# Fitting a nanobody to a chitin-binding domain protein

Aromatic rings and leucines offer oily surfaces to cover, while alanine and glycine offer little side chain to grip and leave the backbone accessible. A binder must cope with both at this site on a chitin-binding type-1 domain-containing protein from Pleosporineae. Ours is a nanobody, with binding loops CDR1, CDR2 and CDR3. All structures and effects here come from computation, with no experiment behind them.

Target sequence: MTCLGSTFGDCCSQYGYCGSSSGHCGTGCQSGFGNCDAPPAPGNICNVEGFANKAEYYASSYNLVDATDVSTCAALCLAEVACNSYLFNPGLQNCAYLMQSLSQGEFIAAAGTNQFFWDRACAEATTA

Starting nanobody: QVQLVESGGGSVQPGGSLRLSCVVSGYISSIDYVGWFRQVPGKGLEWVSGIQTYSGGTYYADSVKGRFTISQDNAKNTVYLQMNSLKPEDTAMYYCAAFDLLLFFSREFAYWGKGTQVTVSS

A model of the two together, with the target as the first chain:
Amino acid sequence: MTCLGSTFGDCCSQYGYCGSSSGHCGTGCQSGFGNCDAPPAPGNICNVEGFANKAEYYASSYNLVDATDVSTCAALCLAEVACNSYLFNPGLQNCAYLMQSLSQGEFIAAAGTNQFFWDRACAEATTA
Amino acid sequence: QVQLVESGGGSVQPGGSLRLSCVVSGYISSIDYVGWFRQVPGKGLEWVSGIQTYSGGTYYADSVKGRFTISQDNAKNTVYLQMNSLKPEDTAMYYCAAFDLLLFFSREFAYWGKGTQVTVSS
Repeated sequence: MTCLGSTFGDCCSQYGYCGSSSGHCGTGCQSGFGNCDAPPAPGNICNVEGFANKAEYYASSYNLVDATDVSTCAALCLAEVACNSYLFNPGLQNCAYLMQSLSQGEFIAAAGTNQFFWDRACAEATTA
Repeated sequence: QVQLVESGGGSVQPGGSLRLSCVVSGYISSIDYVGWFRQVPGKGLEWVSGIQTYSGGTYYADSVKGRFTISQDNAKNTVYLQMNSLKPEDTAMYYCAAFDLLLFFSREFAYWGKGTQVTVSS
């Protein structure tokens, strides 16, 4: 279904292949199914495993919700005008949506955290 | 309080090896991930490698795969980074960090060491 959490890379190309190259993350990238470079390379982070390096980021959460995929918190984030990011934890089958953006949280990409993060714009792009 | 102390940094020629150690002490029962990070002055912090402390799963940035190996010795509360085939591009201050990633509402979820310098000079 998605390139989120894939060991091949988090970007879903226009052809549906997962990877981390510019051919996967750039023009034609499917932001609803993975992380994408915004054209041309906006600062938005979509489906990137890691963590936020500020505890205040996590304290800005609206709620922690049981979920089998990220779409639950993407939708909840869009329903909250002040929501600027969301995350999914596949191992715990939960997600959260938060007031702070990943930039405000000083996000750091890192593998093996089993937590995947999106800026709000990632959800907005998929609803177009 | 969780405390981390890095050691093992130094200067080495290209192609050489170093082994970094990160000793984790204090109340550590909630720590579920330990990572190595590096920073070149004037640039952002870069994740290098991580280990899930309970499962033993290991992870590497593409730039270090095949050259670096992360491991843990739970009896010594120590995480190691074996760095082989070092390149000038690996020159950086290396930090270890310990994380409690399961508690979204914890105010102290990440703990950092002070860093150890690695210099690879041609």

Numbering runs sequentially along each chain, without an antibody scheme. Edits always belong to the binder. Each mutant is compared with the template, the best design so far, and its edits are kept only if it ranks better.

## What do F104L and F109L do?

These CDR3 edits leave the ranking about level. Leu104 keeps target Tyr58 and Leu64 but loses Leu87 and Gln115. Where Phe109 covered target Ala52 through Ala55 and Tyr58, Leu109 reaches only Tyr58. New packing of framework Leu45 on target Ile108 may compensate.

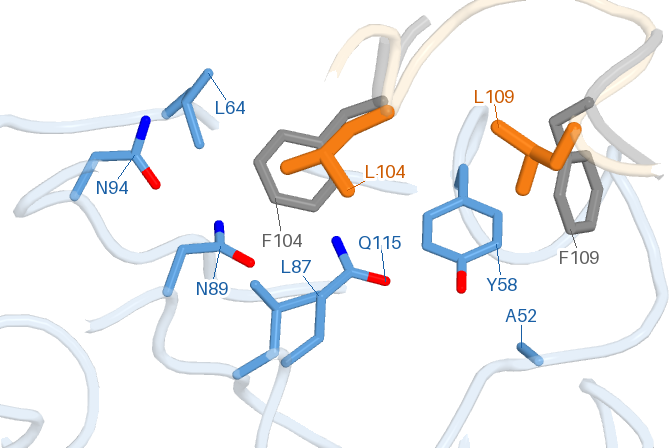
F104L and F109L near target Tyr58 and Leu64, with old side chains gray, new ones orange and target residues blue. These views use one predicted model apiece and draw its polar contacts as dashes; a bond that most other predictions lack is treated as absent in the text.

## How do Q52Y and F109Y fare?

The mutant ranks far worse and cannot be placed reliably. In CDR2, Gln52 had hydrogen-bonded to the backbone of target Gly112. A bulky ring may not fit there, though the added hydroxyl at 109 could also contribute.

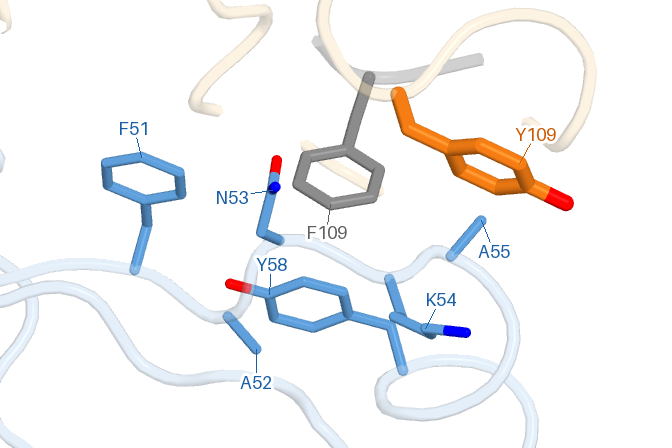
F109Y, overlaid on the template's pose, near target Ala52, Ala55 and Tyr58.

## What follows from F105L and A110V?

This CDR3 pair comes out ahead in the prediction and becomes the template. The pose shifts, and Leu105 trades the old ring's contact with target Ser61 for Tyr58 and Leu64, plausibly better partners for an oily side chain. Val110 grazes target Phe51, where alanine had no steady contact.

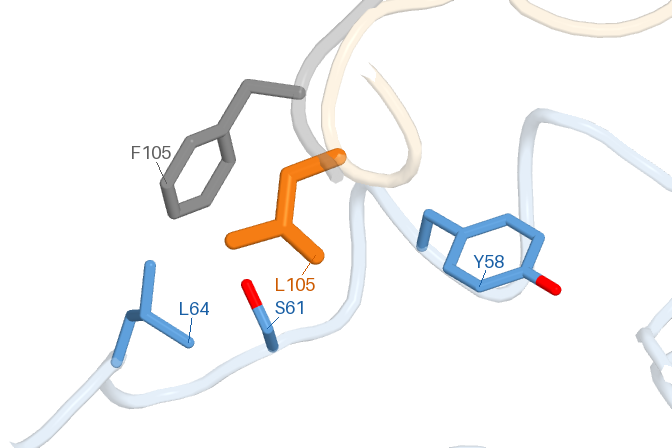
F105L beside target Tyr58, Ser61 and Leu64.

## Do F104M and R107I matter?

The score hardly moves. Flexible Met104 holds target Tyr58 and Gln115 but gives up Leu64 and Leu87. Also in CDR3, Ile107 only brushes target Ala55, against which arginine had packed. The unchanged rank is not obvious from these losses.

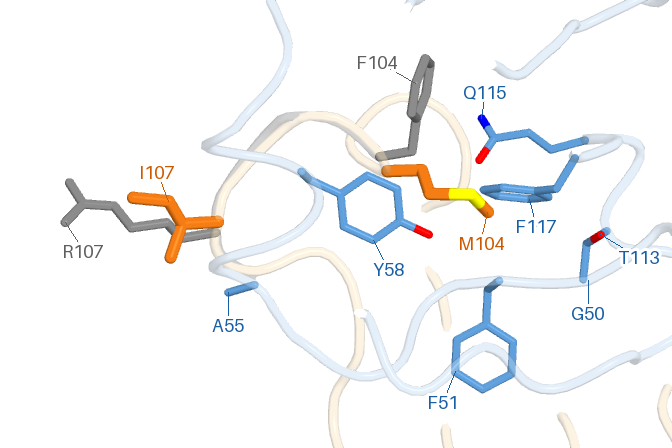
F104M and R107I with target Ala55, Tyr58 and Gln115.

## What about Y59R, F99L, L105R and F109K?

Together they are predicted to strengthen binding, and all enter the template. In a shifted pose, CDR2's Arg59 keeps tyrosine's contact with target Ala111, loses Gly112 and forms a salt bridge with Glu49. CDR3's Leu99 packs on target Phe51, as phenylalanine did, while Arg105 and Lys109 lose their predecessors' hold on Tyr58. The charge pairing may help, but no edit is tested alone.

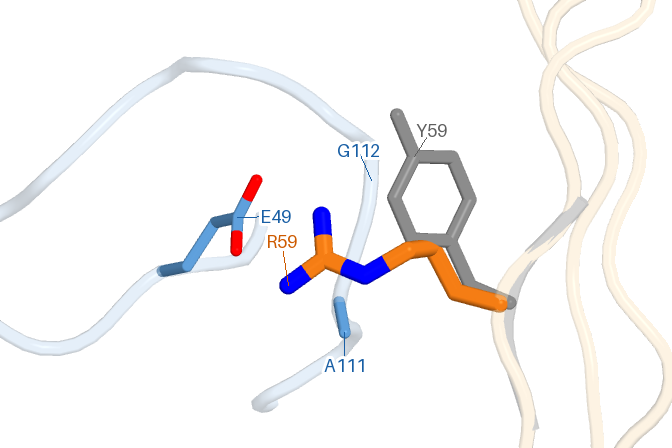
Y59R near target Glu49, Ala111 and Gly112, with the old binder laid onto the new pose.

## What happens with Y33Q and L99Q?

The mutant falls far behind in the prediction, with no dependable pose. CDR1's Tyr33 had lain across target Ala111, Gly112 and Thr113, hydrogen-bonding to the Ala111 backbone, while Leu99 met Phe51. Polar glutamines probably replace that packing poorly.

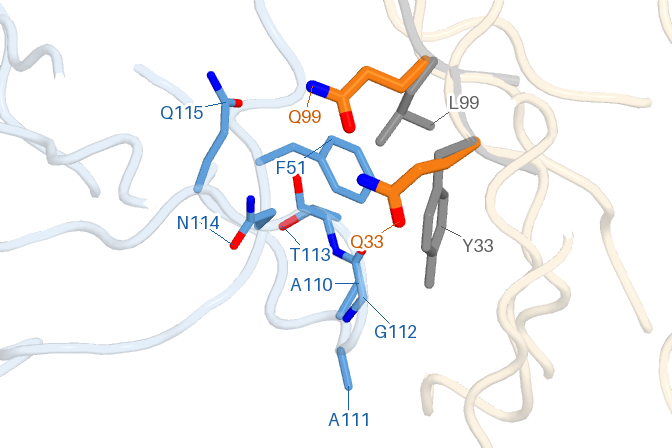
Y33Q and L99Q, overlaid on the template's pose, near target Phe51 and Ala111.

## Where do L99F and R105V lead?

They are predicted to weaken binding greatly. Phe99 still meets target Phe51, and neither arginine nor valine at 105 has a steady partner. However, the pose moves: binder Leu101 loses its backbone hydrogen bond to target Gln115, and binder Leu103 leaves Tyr58 and Leu64. The ring, accommodated in the starting design, may suit this remodelled loop less well.

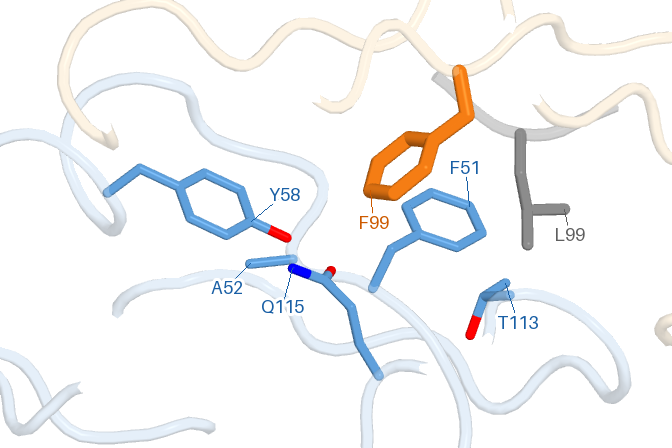
L99F beside target Phe51.

## What do D100N and R107E change?

This CDR3 mutant is superior by the score and takes over as template. Position 100 makes no steady contact before or after, and Glu107 merely skims target Ala55, so the effect is probably indirect. Binder Leu102 regains target Leu92 and Phe104 regains Tyr58 and Leu87, although Leu103's packing and Leu101's hydrogen bond go. In this template, Arg105 hydrogen-bonds to target Ser61 and Lys109 packs on Ala55 and Tyr58.

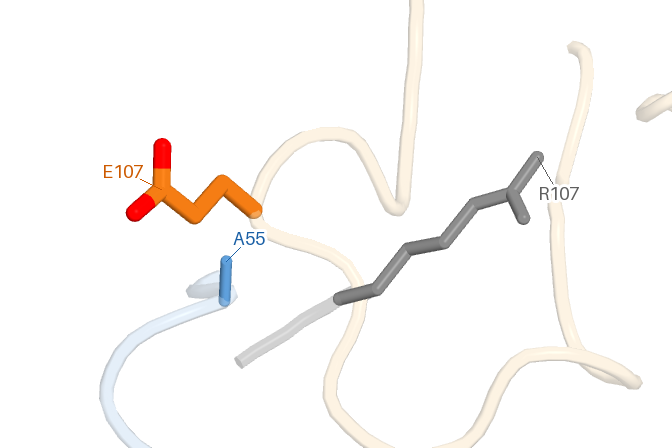
R107E beside target Ala55.

## How do L102R, F104I, R105F and K109Y compare?

The combination ranks worse. As the pose shifts, Arg102 abandons target Leu92, Ile104 keeps only Tyr58 and Leu64, and Phe105 swaps hydrogen bonds to Ser61 for packing. Tyr109 adds hydrogen bonds to the backbone of target Ala52 and Lys54, apparently too little to compensate.

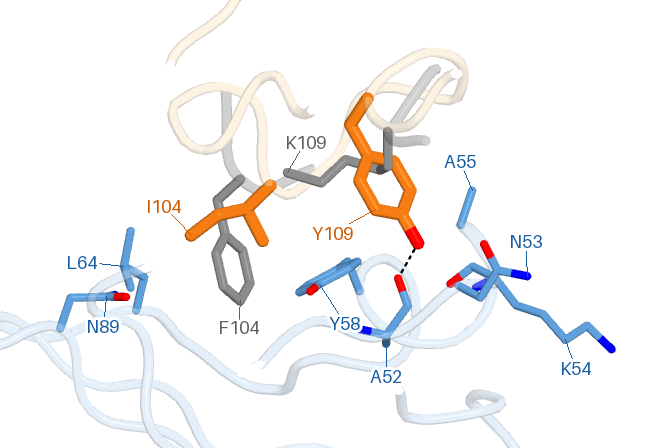
F104I and K109Y with target Ala52, Lys54, Tyr58 and Leu64.

## What comes of Y33F, L99I, L102I and R105M?

This mutant is far inferior by the score, and its placement is uncertain. Phe33 lacks the hydroxyl for bonding to target Ala111, and Met105 cannot reproduce arginine's bonds to Ser61. The isoleucines also reshape side chains that met target Phe51 and Leu92, so the cause remains open.

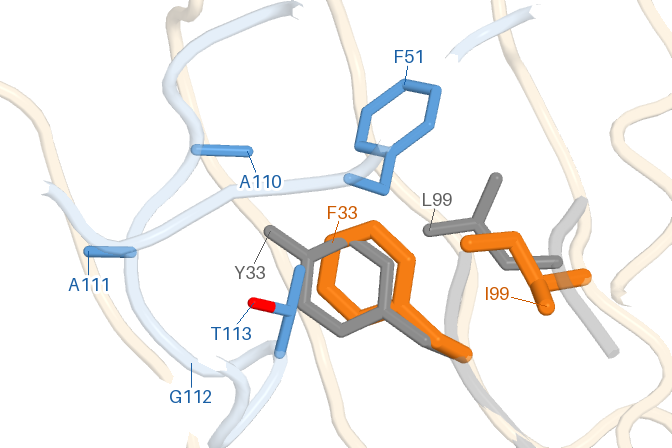
Y33F and L99I, overlaid on the template's pose, near target Phe51 and Ala111.

## What is the effect of L102F and R105S?

The pair is predicted to diminish binding. Phe102 loses target Leu92, and Ser105, though polar, seems too short to reach Ser61. In the altered pose, binder Leu103 moves onto target Tyr58, Leu64 and Leu87 while Phe104 sheds much of its packing.

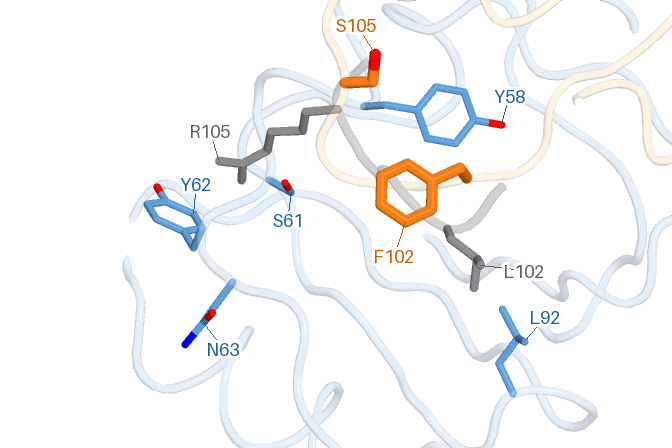
R105S and L102F near target Ser61 and Leu92.

## How does the template respond to R105T and K109L?

The mutant comes out behind in the prediction. Thr105 loses the hydrogen bonds to target Ser61 and only grazes Tyr58. Leu109 keeps target Tyr58 but misses Ala55. Both replacements are shorter, which suggests that reach matters.

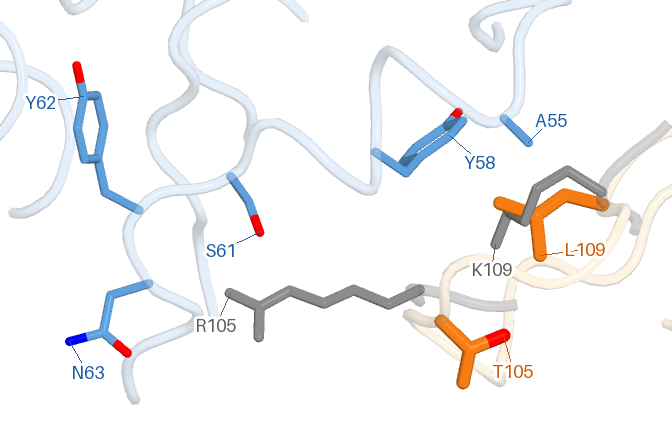
R105T and K109L with target Ala55, Tyr58 and Ser61.

## What do L101Y and K109Q bring?

Predicted binding weakens. In CDR3, Tyr101 keeps leucine's packing on target Gln115 and hydrogen-bonds to the Thr113 backbone, while Gln109 loses Ala55. The pose shifts, separating binder Phe37, Leu102 and Phe104 from target Ile108, Leu92 and Tyr58 respectively. Those nonpolar losses may outweigh the new bond.

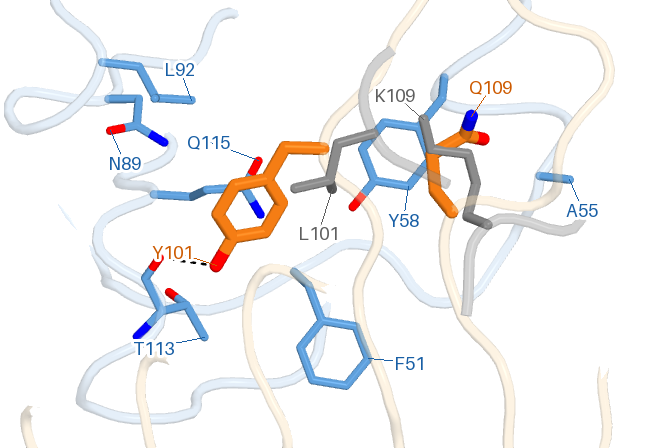
L101Y and K109Q near target Tyr58, Thr113 and Gln115.

## Where do F104I and E107R rank?

They rank worse than the template. Phe104 spanned target Tyr58, Ser61, Leu64, Leu87 and Ala96, whereas the smaller, branched Ile104 touches only Leu64. Arg107 loses glutamate's faint contact with target Ala55. Lost coverage is a likely cause, though the charge reversal may contribute.

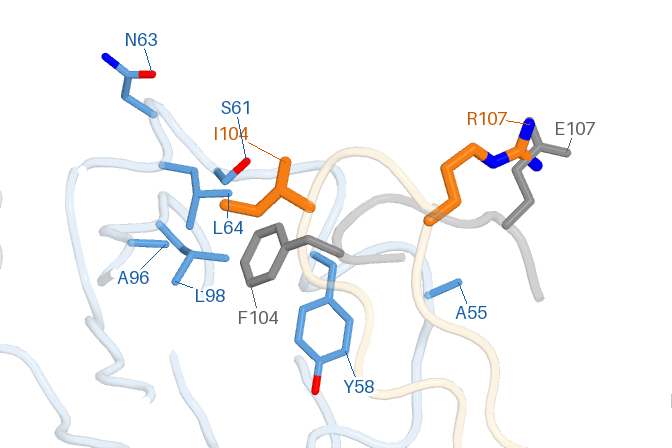
F104I and E107R with target Ala55, Tyr58 and Leu64.

## What results from R59Y, F104I, R105F and K109Y?

The set is inferior by the score. Tyr59 adds target Gly112 to arginine's Ala111 contact, and Tyr109 hydrogen-bonds to the backbone of Ala52, Lys54 and Ala55. Yet Ile104 retains only target Tyr58, and Phe105 covers part of the vacated patch without bonding to Ser61. Extra rings elsewhere do not appear to make up for these losses.

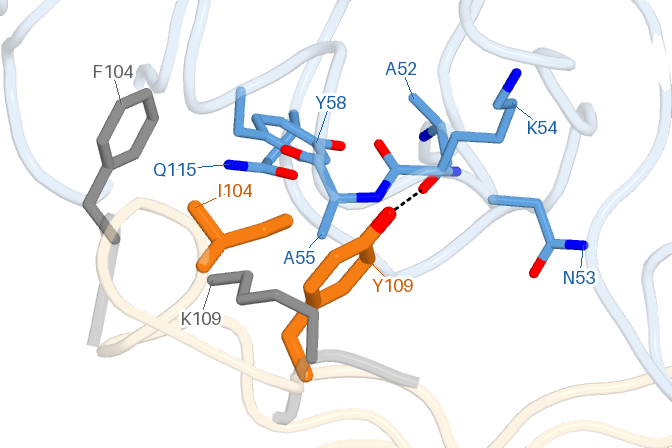
K109Y and F104I near target Ala52, Lys54 and Tyr58, with the old binder laid onto the new pose.

## How do R59G and K109M perform?

Predicted binding diminishes sharply. Gly59, lacking a side chain, loses target Ala111. Met109 keeps Tyr58 but loses Ala55, and binder Val110 leaves target Asn53. These modest changes hardly explain so large a drop; removing positive charges or loosening CDR2 may play a part.

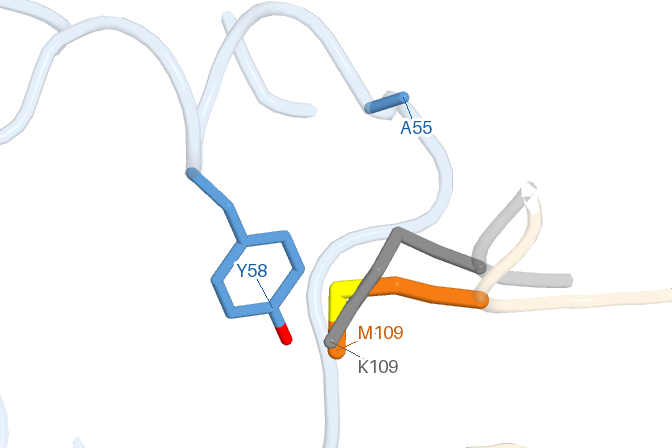
K109M beside target Ala55 and Tyr58.

## What happens with R105F and K109G?

This mutant ranks worse. Phe105 packs on target Tyr58, Ser61 and Leu64 but forfeits the hydrogen bonds, and Gly109 gives up Ala55 and Tyr58. Binder Phe104 loses target Leu87 and Ala96, perhaps because the neighbouring ring competes for space.

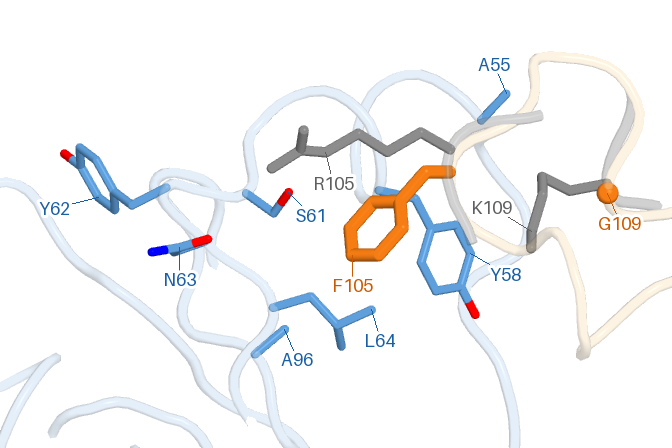
R105F and K109G with target Ala55, Tyr58, Ser61 and Leu64.

## What do L99F and S106M do together?

They come out far behind in the prediction. Phe99 keeps target Phe51, while CDR3's Met106 loses serine's light touch on Ala55. The pose shifts, taking binder Arg105 off target Ser61 and Lys109 off Ala55. Both mutants restoring Phe99 move and drop steeply, which implicates the ring without isolating it.

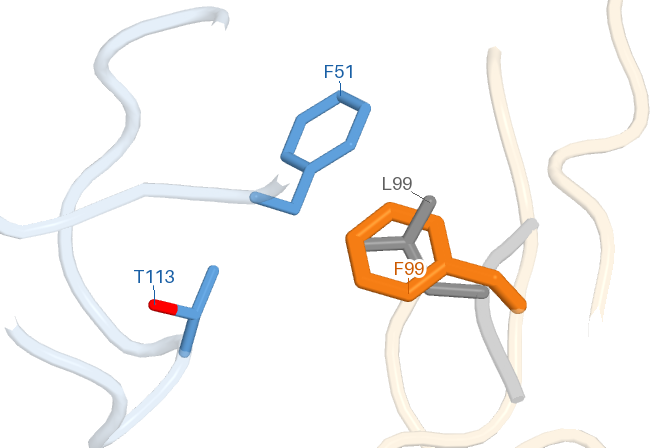
L99F near target Phe51 and Thr113.

## What does this target want from a binder?

The best design carries Y59R, F99L, D100N, F105R, R107E, F109K and A110V. It ranks far better than the start, and its interface is predicted with confidence.

Best sequence: QVQLVESGGGSVQPGGSLRLSCVVSGYISSIDYVGWFRQVPGKGLEWVSGIQTYSGGTRYADSVKGRFTISQDNAKNTVYLQMNSLKPEDTAMYYCAALNLLLFRSEEKVYWGKGTQVTVSS

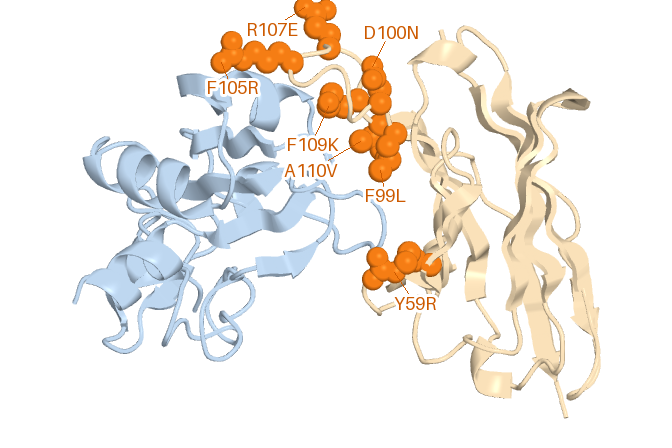
The whole complex, with the target pale blue, the binder pale orange and side chains that differ from the start as orange spheres.

The predictions favor nonpolar cover for target Phe51 and Ile108, supplied by framework Phe37 and Trp112, with Leu99 and Val110 also meeting Phe51. Along the target's Ala110 to Thr113 loop, they favor packing by binder Trp47 and Tyr33, with Tyr33 and Gln52 hydrogen-bonding to the backbone. Arg59 rests on target Ala111, although its salt bridge does not persist.

In CDR3, they favor leucines at 101 and 102, against target Gln115 and Leu92, and a broad ring at 104 over Tyr58, Leu64 and Leu87, though leucine and methionine are tolerated there in earlier templates. Long, positively charged side chains suit 105, which bonds to target Ser61, and 109, which lies along Ala55 and Tyr58.

Since every mutant combines edits, the cautions are inferences. The predictions argue against replacing Tyr33 or Gln52, putting glycine at 59, restoring a ring at 99, using isoleucine at 104, or trading away the reach of Arg105 and Lys109.